Scientist: The surface our nanobody covers on 3-methyladenine DNA glycosylase from Pseudomonadota is a patch of loops and helices, where hydrophobic side chains lie alongside positively charged ones.

The target sequence is: MALRSFTDIITETAALKGGMDAINARLITPKTPDEIRKIPSDRWLSAMTMCVFQAGFSWKVIENKWPNFETAYDGFDIGRWSMMHDEDIDRLMATDGLVAHAPKIRSVGPNAHFLCQIEEDHGTVGAWFADWQIADYCDNLRIVQKGGSRLGGKTGQMFLRRMGVDTLVFSNDVIKALGREGVVSKMPSSGKDFTSVQDAINQWHGETGRPLTQISQILALSVG

The starting nanobody is: QLQLQESGPGLVKPSETLSLTCTVSGGPVLSAYVFVGWIRQPPGKGLEWIGDIFSEGLTVYNPSLENRVTISVDTSKNQFSLKLSSVTAADTAVYYCARDEQNEEGRIRSEVRGQGTLVTVSS

In silico complex, binder last:
Amino acid sequence: MALRSFTDIITETAALKGGMDAINARLITPKTPDEIRKIPSDRWLSAMTMCVFQAGFSWKVIENKWPNFETAYDGFDIGRWSMMHDEDIDRLMATDGLVAHAPKIRSVGPNAHFLCQIEEDHGTVGAWFADWQIADYCDNLRIVQKGGSRLGGKTGQMFLRRMGVDTLVFSNDVIKALGREGVVSKMPSSGKDFTSVQDAINQWHGETGRPLTQISQILALSVG
Amino acid sequence: QLQLQESGPGLVKPSETLSLTCTVSGGPVLSAYVFVGWIRQPPGKGLEWIGDIFSEGLTVYNPSLENRVTISVDTSKNQFSLKLSSVTAADTAVYYCARDEQNEEGRIRSEVRGQGTLVTVSS
Repeated sequence: MALRSFTDIITETAALKGGMDAINARLITPKTPDEIRKIPSDRWLSAMTMCVFQAGFSWKVIENKWPNFETAYDGFDIGRWSMMHDEDIDRLMATDGLVAHAPKIRSVGPNAHFLCQIEEDHGTVGAWFADWQIADYCDNLRIVQKGGSRLGGKTGQMFLRRMGVDTLVFSNDVIKALGREGVVSKMPSSGKDFTSVQDAINQWHGETGRPLTQISQILALSVG
Repeated sequence: QLQLQESGPGLVKPSETLSLTCTVSGGPVLSAYVFVGWIRQPPGKGLEWIGDIFSEGLTVYNPSLENRVTISVDTSKNQFSLKLSSVTAADTAVYYCARDEQNEEGRIRSEVRGQGTLVTVSS
């Protein structure tokens, strides 16, 4: 079963969307490894927490309240919040200007702990994310989704994209495109599904030199 | 085809509780990107947002109504409901249920609304 070349997909998409210049104007460039490496650990926890709170809720309400979250969580120090305890949860549940949702509030502790483990293993949190290779993307995504709290489904992917990590996001449009190309027909869940996605990603990156973020965007544009 | 249908009493006495149900057909009442809610239009006035409920059970209510309003979901019946307590003549309005989808960027992707039901508050 031969995977269609990404050059053919790009050509078809450009015809639909008004040419290559129109496509390229829409594309996002992920951060460089050096930019990723420099991101402080507290910014990783802040972004995780924002994505957790936005999941299944109003993203606008969370965005408007975010200065309150930064204050209430003391700027999201990962060492402090890896030590989260029941009194912290009670206090945050009662804090005006936040969102009183105990499971989402509670997730900050395990997520801070996950980031602390990355820091211990790799020197800094940013160093691990900066070293990600496209060939390892699906394995690394699964580490984030399983290692964190409430980072499954699209939440972990949106967190990575928001931080500038090179990502493929399994949006409805990307899944439709992957189904059209015979890669997967639904959100990947099995090891076989992730192998199929990883093989496609590797080929398409090899053919074009494009970052995964742009492959993801072009896939979405090809069905929209 | 996705459709919403309001049901409930058209007449409510002052000080009592207004109670409406919205039945969703052609799709789930809630999902990770789908939320439901209520709006109303008093006679001769514009639309007034009442509140929304999301898949995580969180609600956002109009501050002017929040002490009197409860929105809930029964996923087994694919329905959601509105209760507005201590009603007065000012609560007379056409009430609409609505189902919205936000995209992965948090913007509204689509919106479906019921036909509306008139509720009159009168002794």

How do they meet?

Colleague: All structures and binding effects here are computational predictions, with no experimental measurements behind them. Numbering runs sequentially along each chain, not by an antibody scheme. In the binder's CDR2, Phe54, Leu58 and Val60 gather around target Phe57, while Glu56 forms a salt bridge with target Arg150. CDR1 and CDR3 add contacts of their own.

Scientist: The first trial pairs Q102E with R109E in CDR3. What happens?

Colleague: Predicted affinity falls sharply. In the parent sequence, meaning the best design so far, Gln102 hydrogen-bonds to the backbone of target Phe57, and Arg109 grazes target Asn172 and Asp173. The variant has no reliable bound pose. Glutamate lacks glutamine's hydrogen-bond donor, and an acid at 109 could repel the target's aspartate, so either mutation may be responsible.

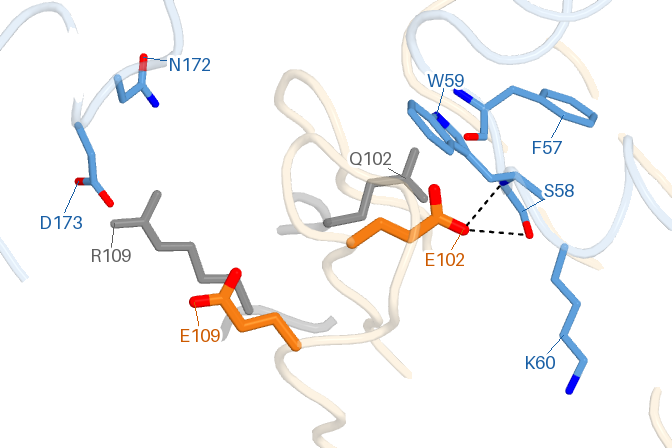
Q102E and R109E are shown near target Phe57, Asn172 and Asp173, with old side chains gray, new ones orange and target residues blue. These views use one predicted model apiece and draw its polar contacts as dashes; the text counts only contacts that most of the models share.

Scientist: What about E56Y in CDR2?

Colleague: It is a much poorer predicted binder. Besides pairing with target Arg150, Glu56 rests against target Gly56 and Lys104. With tyrosine, the binder cannot be placed confidently. The charge is gone, and the large ring may not fit this spot.

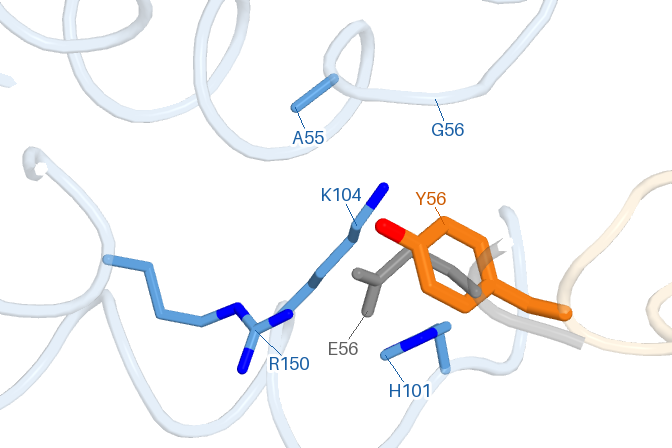
E56Y is shown with target Gly56, Lys104 and Arg150.

Scientist: And A32E in CDR1 with F54Y in CDR2?

Colleague: That pair is predicted to boost binding, and it enters the parent sequence. Ala32 skims target Gly56, and Glu32 also lightly reaches target Thr155. Tyr54 keeps an aromatic ring against target Phe57 and Ser58, though here it loses the phenylalanine's contact with target Gly56. These small shifts do not clearly explain the gain, and neither mutation can be credited alone.

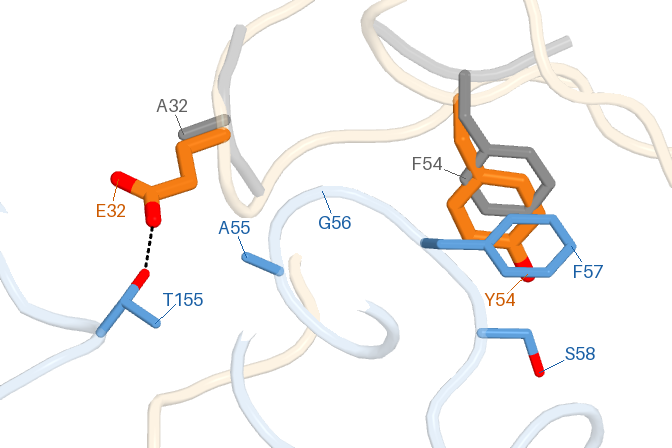
F54Y and A32E appear with target Gly56, Phe57, Ser58 and Thr155.

Scientist: How do V60Q in CDR2 and E104Q in CDR3 fare?

Colleague: The variant is far less likely to bind, by the model. Val60 sits against target Phe57 and Val61, while Glu104 in this parent sequence forms a salt bridge with target Lys154 and touches target Met158 and Ser171. No dependable pose remains. A polar amide on a hydrophobic patch could be the cause, as could the lost charge.

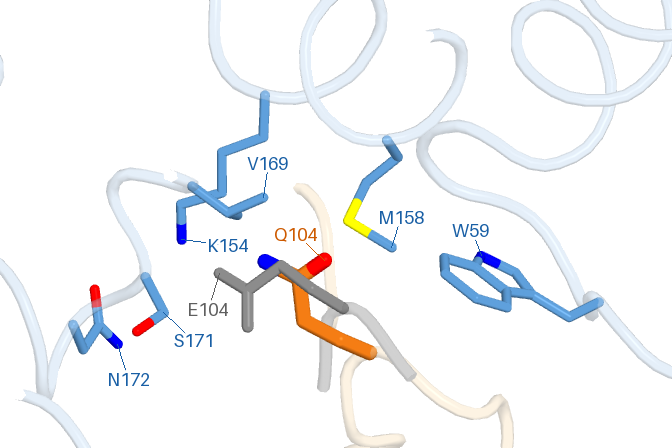
E104Q is drawn beside target Lys154, Met158 and Ser171.

Scientist: What does L58T do in CDR2?

Colleague: Predicted affinity decreases steeply. Leu58 nestles among target Phe57, Val99 and His101, whereas the threonine variant has no convincing placement. Threonine is shorter and more polar, so it probably cannot fill that space.

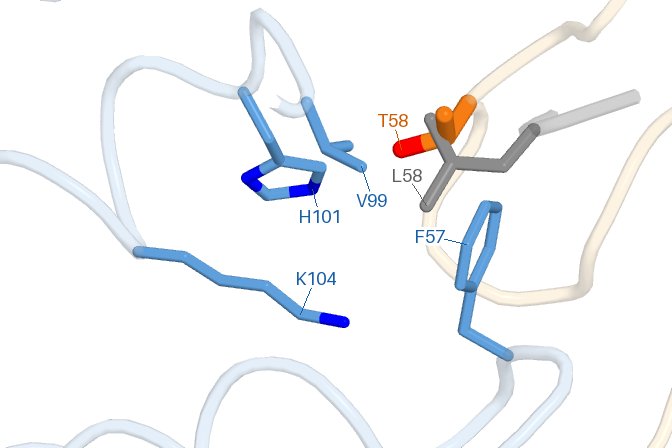
L58T is shown among target Phe57, Val99 and His101.

Scientist: Suppose CDR2 takes E56A and V60I together.

Colleague: Predicted affinity is about unchanged, and the parent sequence stays. Glu56 gives up its salt bridge to target Arg150 and a hydrogen bond to target His101, while the backbone of Ala56 hydrogen-bonds to that of target Gly56. Ile60 covers target Phe57 and Val61 as valine does. The salt bridge is therefore dispensable in this pairing, although the two mutations might offset each other.

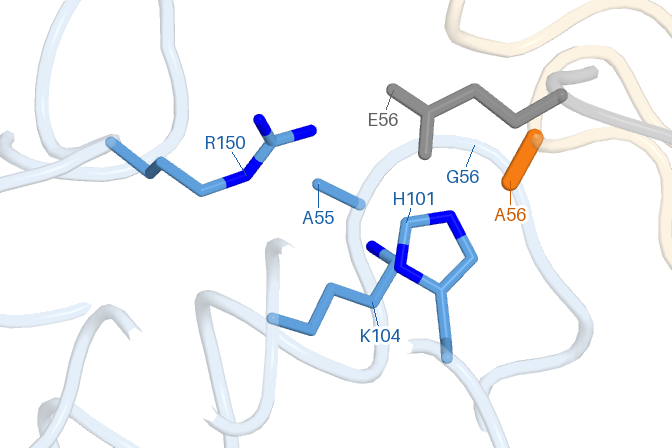
E56A appears with target Gly56, His101 and Arg150.

Scientist: And E56R with L58D?

Colleague: Together they are predicted to diminish binding greatly. Glu56's polar links to target His101 and Arg150, and Leu58's hydrophobic contacts, give way to an uncertain pose. Arginine would bring bulk and like charge toward target Arg150, and aspartate would be costly to bury against target Phe57. Both are plausible causes.

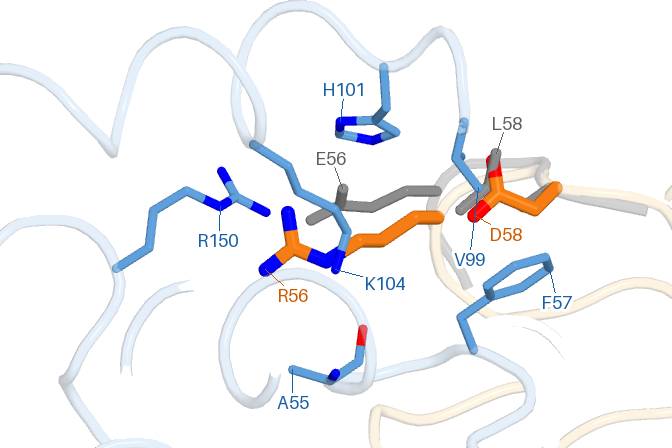
L58D and E56R are laid onto the parent sequence's pose, beside target Phe57, Val99, His101 and Arg150.

Scientist: What comes of S55Y, also in CDR2?

Colleague: Predicted affinity rises, so Tyr55 joins the parent sequence. Serine and tyrosine both only brush target Gly56. The gain belongs to this single mutation, but the contacts do not explain it.

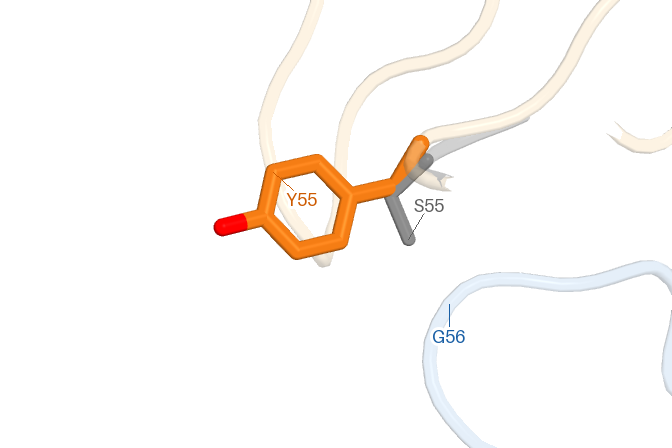
S55Y is shown next to target Gly56.

Scientist: How about Y54L in CDR2 with E101N in CDR3?

Colleague: This makes a far poorer predicted binder. Tyr54 lies along target Gly56, Phe57 and Ser58 in the current parent sequence, and Glu101 has no persistent target contact. The variant lacks a trustworthy pose. Leucine may be a poor substitute for a flat ring on that loop, though an indirect effect of E101N cannot be excluded.

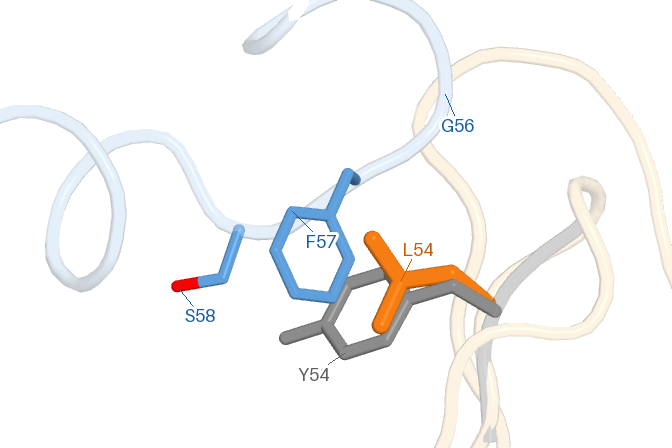
Y54L is overlaid on the parent sequence's pose, with target Gly56, Phe57 and Ser58.

Scientist: What if E56L is combined with L58I?

Colleague: Predicted affinity falls a long way. Here Glu56 touches target His101 and pairs with target Arg150, and Leu58 meets target Phe57, Val99 and His101. After the mutations, the binding position is unresolved. Leucine at 56 would put a sizeable nonpolar group beside a charge, while isoleucine at 58 branches closer to the backbone and may fit differently. The trial does not separate these effects.

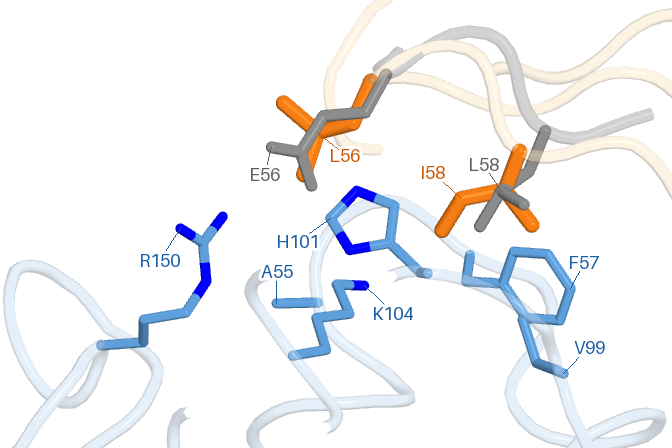
L58I and E56L are drawn with target Phe57, Val99, His101 and Arg150.

Scientist: Back at binder position 55, what does Y55R do?

Colleague: By the model, it is much less likely to bind. Arginine grazes target Gly56 just as tyrosine does, but binder Leu58 loses its contact with target Val99. Perhaps the mutation shifts how CDR2 sits, or its charge suits this partly positive surface poorly.

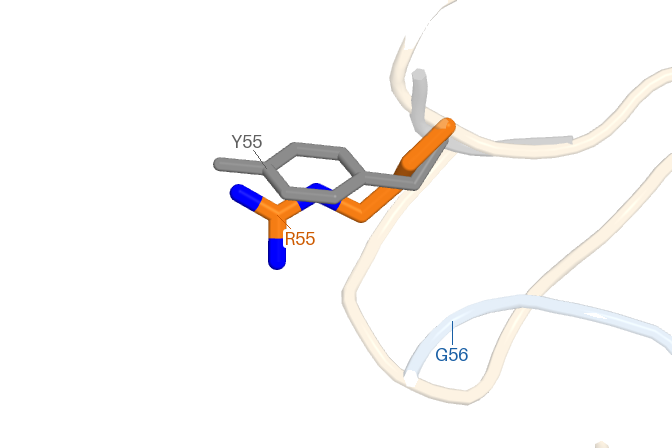
Y55R appears beside target Gly56.

Scientist: And D100A with R109V in CDR3?

Colleague: The result is a better predicted binder and becomes the parent sequence. Neither Asp100 nor Ala100 holds a steady target contact. Arg109 by now forms a salt bridge with target Asp173, which Val109 gives up without replacement. The contacts thus do not account for the gain. An effect on the shape of CDR3 is conceivable, from either mutation.

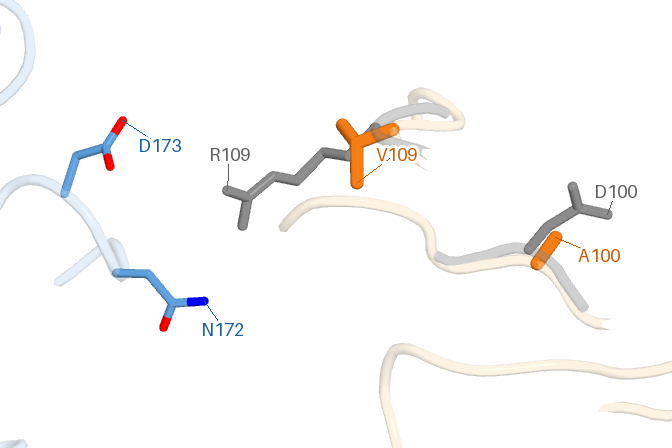
R109V and D100A are shown with target Asn172 and Asp173.

Scientist: What follows from L58D in CDR2 plus E104Y in CDR3?

Colleague: Predicted affinity decreases greatly. Leu58 has its usual place against target Phe57, Val99 and His101, and Glu104 lies against target Met158 and Ser171, but the variant finds no reliable pose. Every trial replacing Leu58 goes this way, which points to the aspartate, though the bulkier Tyr104 may contribute.

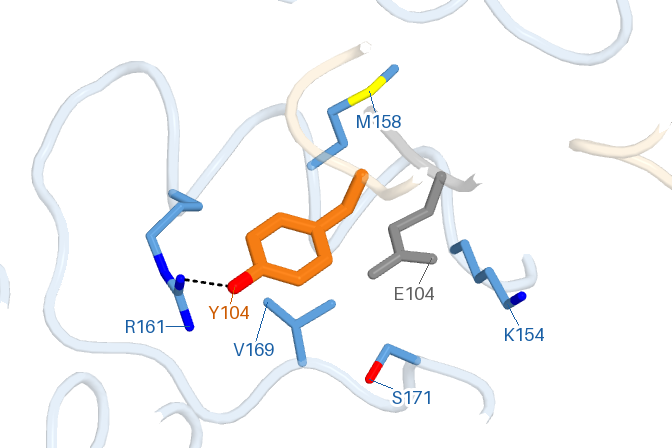
E104Y is drawn near target Lys154, Met158 and Ser171.

Scientist: How does Y54E do alone?

Colleague: It is predicted to diminish binding severely. Tyr54 spans target Gly56, Phe57 and Ser58, and with glutamate the complex becomes uncertain. This stretch of the target seems to favor a broad aromatic face over a flexible, charged side chain.

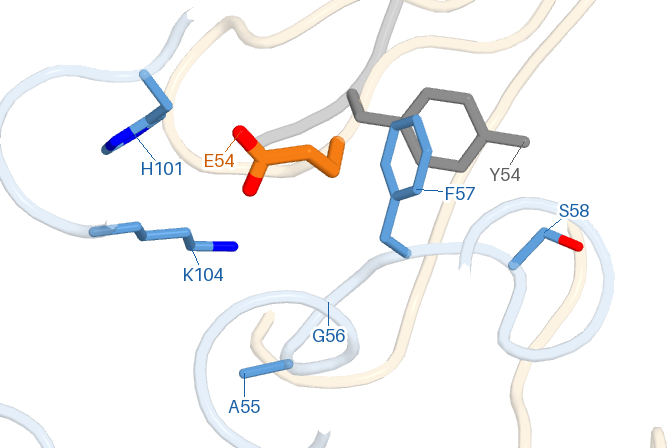
Y54E appears with target Gly56, Phe57 and Ser58.

Scientist: And Y54R together with E56R?

Colleague: That variant is far less likely to bind, by the model. It loses both the ring against target Phe57 and the acid paired with target Arg150, and no clear pose emerges. Two added positive charges near target Lys104 and Arg150 may compound the lost packing, but their shares are unknown.

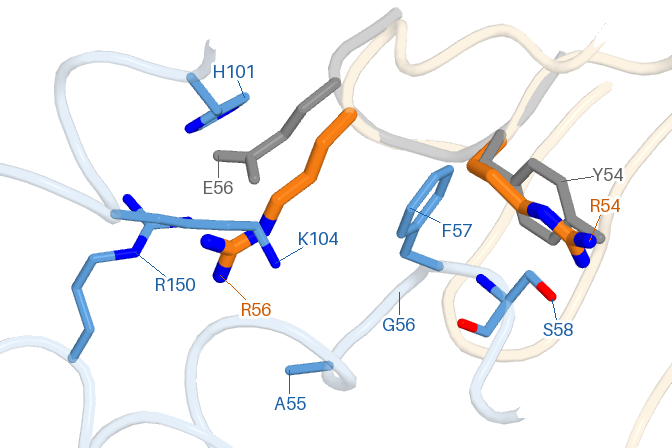
Y54R and E56R are laid onto the parent sequence's pose, near target Phe57, Lys104 and Arg150.

Scientist: Which design ranks highest overall?

Colleague: The one carrying A32E, F54Y, S55Y, D100A and R109V. It is a far better predicted binder than the start, with a confidently modelled interface.

Its sequence is: QLQLQESGPGLVKPSETLSLTCTVSGGPVLSEYVFVGWIRQPPGKGLEWIGDIYYEGLTVYNPSLENRVTISVDTSKNQFSLKLSSVTAADTAVYYCARAEQNEEGRIVSEVRGQGTLVTVSS

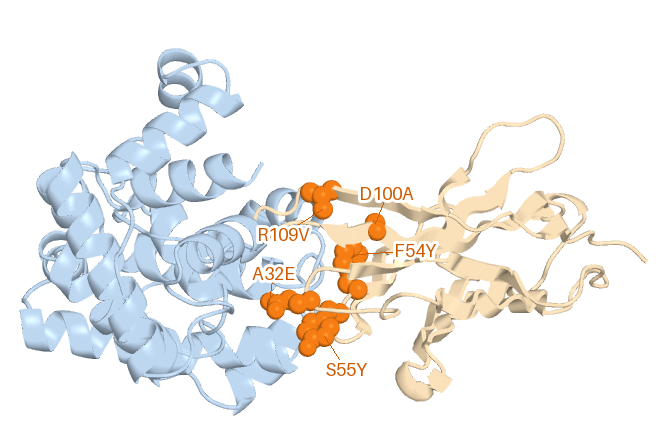
The whole final complex is shown with the target pale blue, the binder pale orange and the side chains that differ from the start as orange spheres.

Scientist: So what does this target want from a binder?

Colleague: The predictions favor surrounding target Phe57 with an aromatic ring at binder position 54, leucine at 58 and a hydrophobic residue such as valine at 60, while binder Gln102 hydrogen-bonds to its backbone. Binder Glu104 rests on target Met158 and Ser171, although positions 60, 102 and 104 are never changed alone. Binder Glu56 suits target Arg150, yet alanine is tolerated there alongside Ile60. The predictions also prefer Tyr55 and the Ala100 and Val109 pair in the binder, for reasons the contacts leave open. They argue against short polar or charged residues at 58, losing the ring at 54, bulky replacements at 56, and arginine at 54 through 56.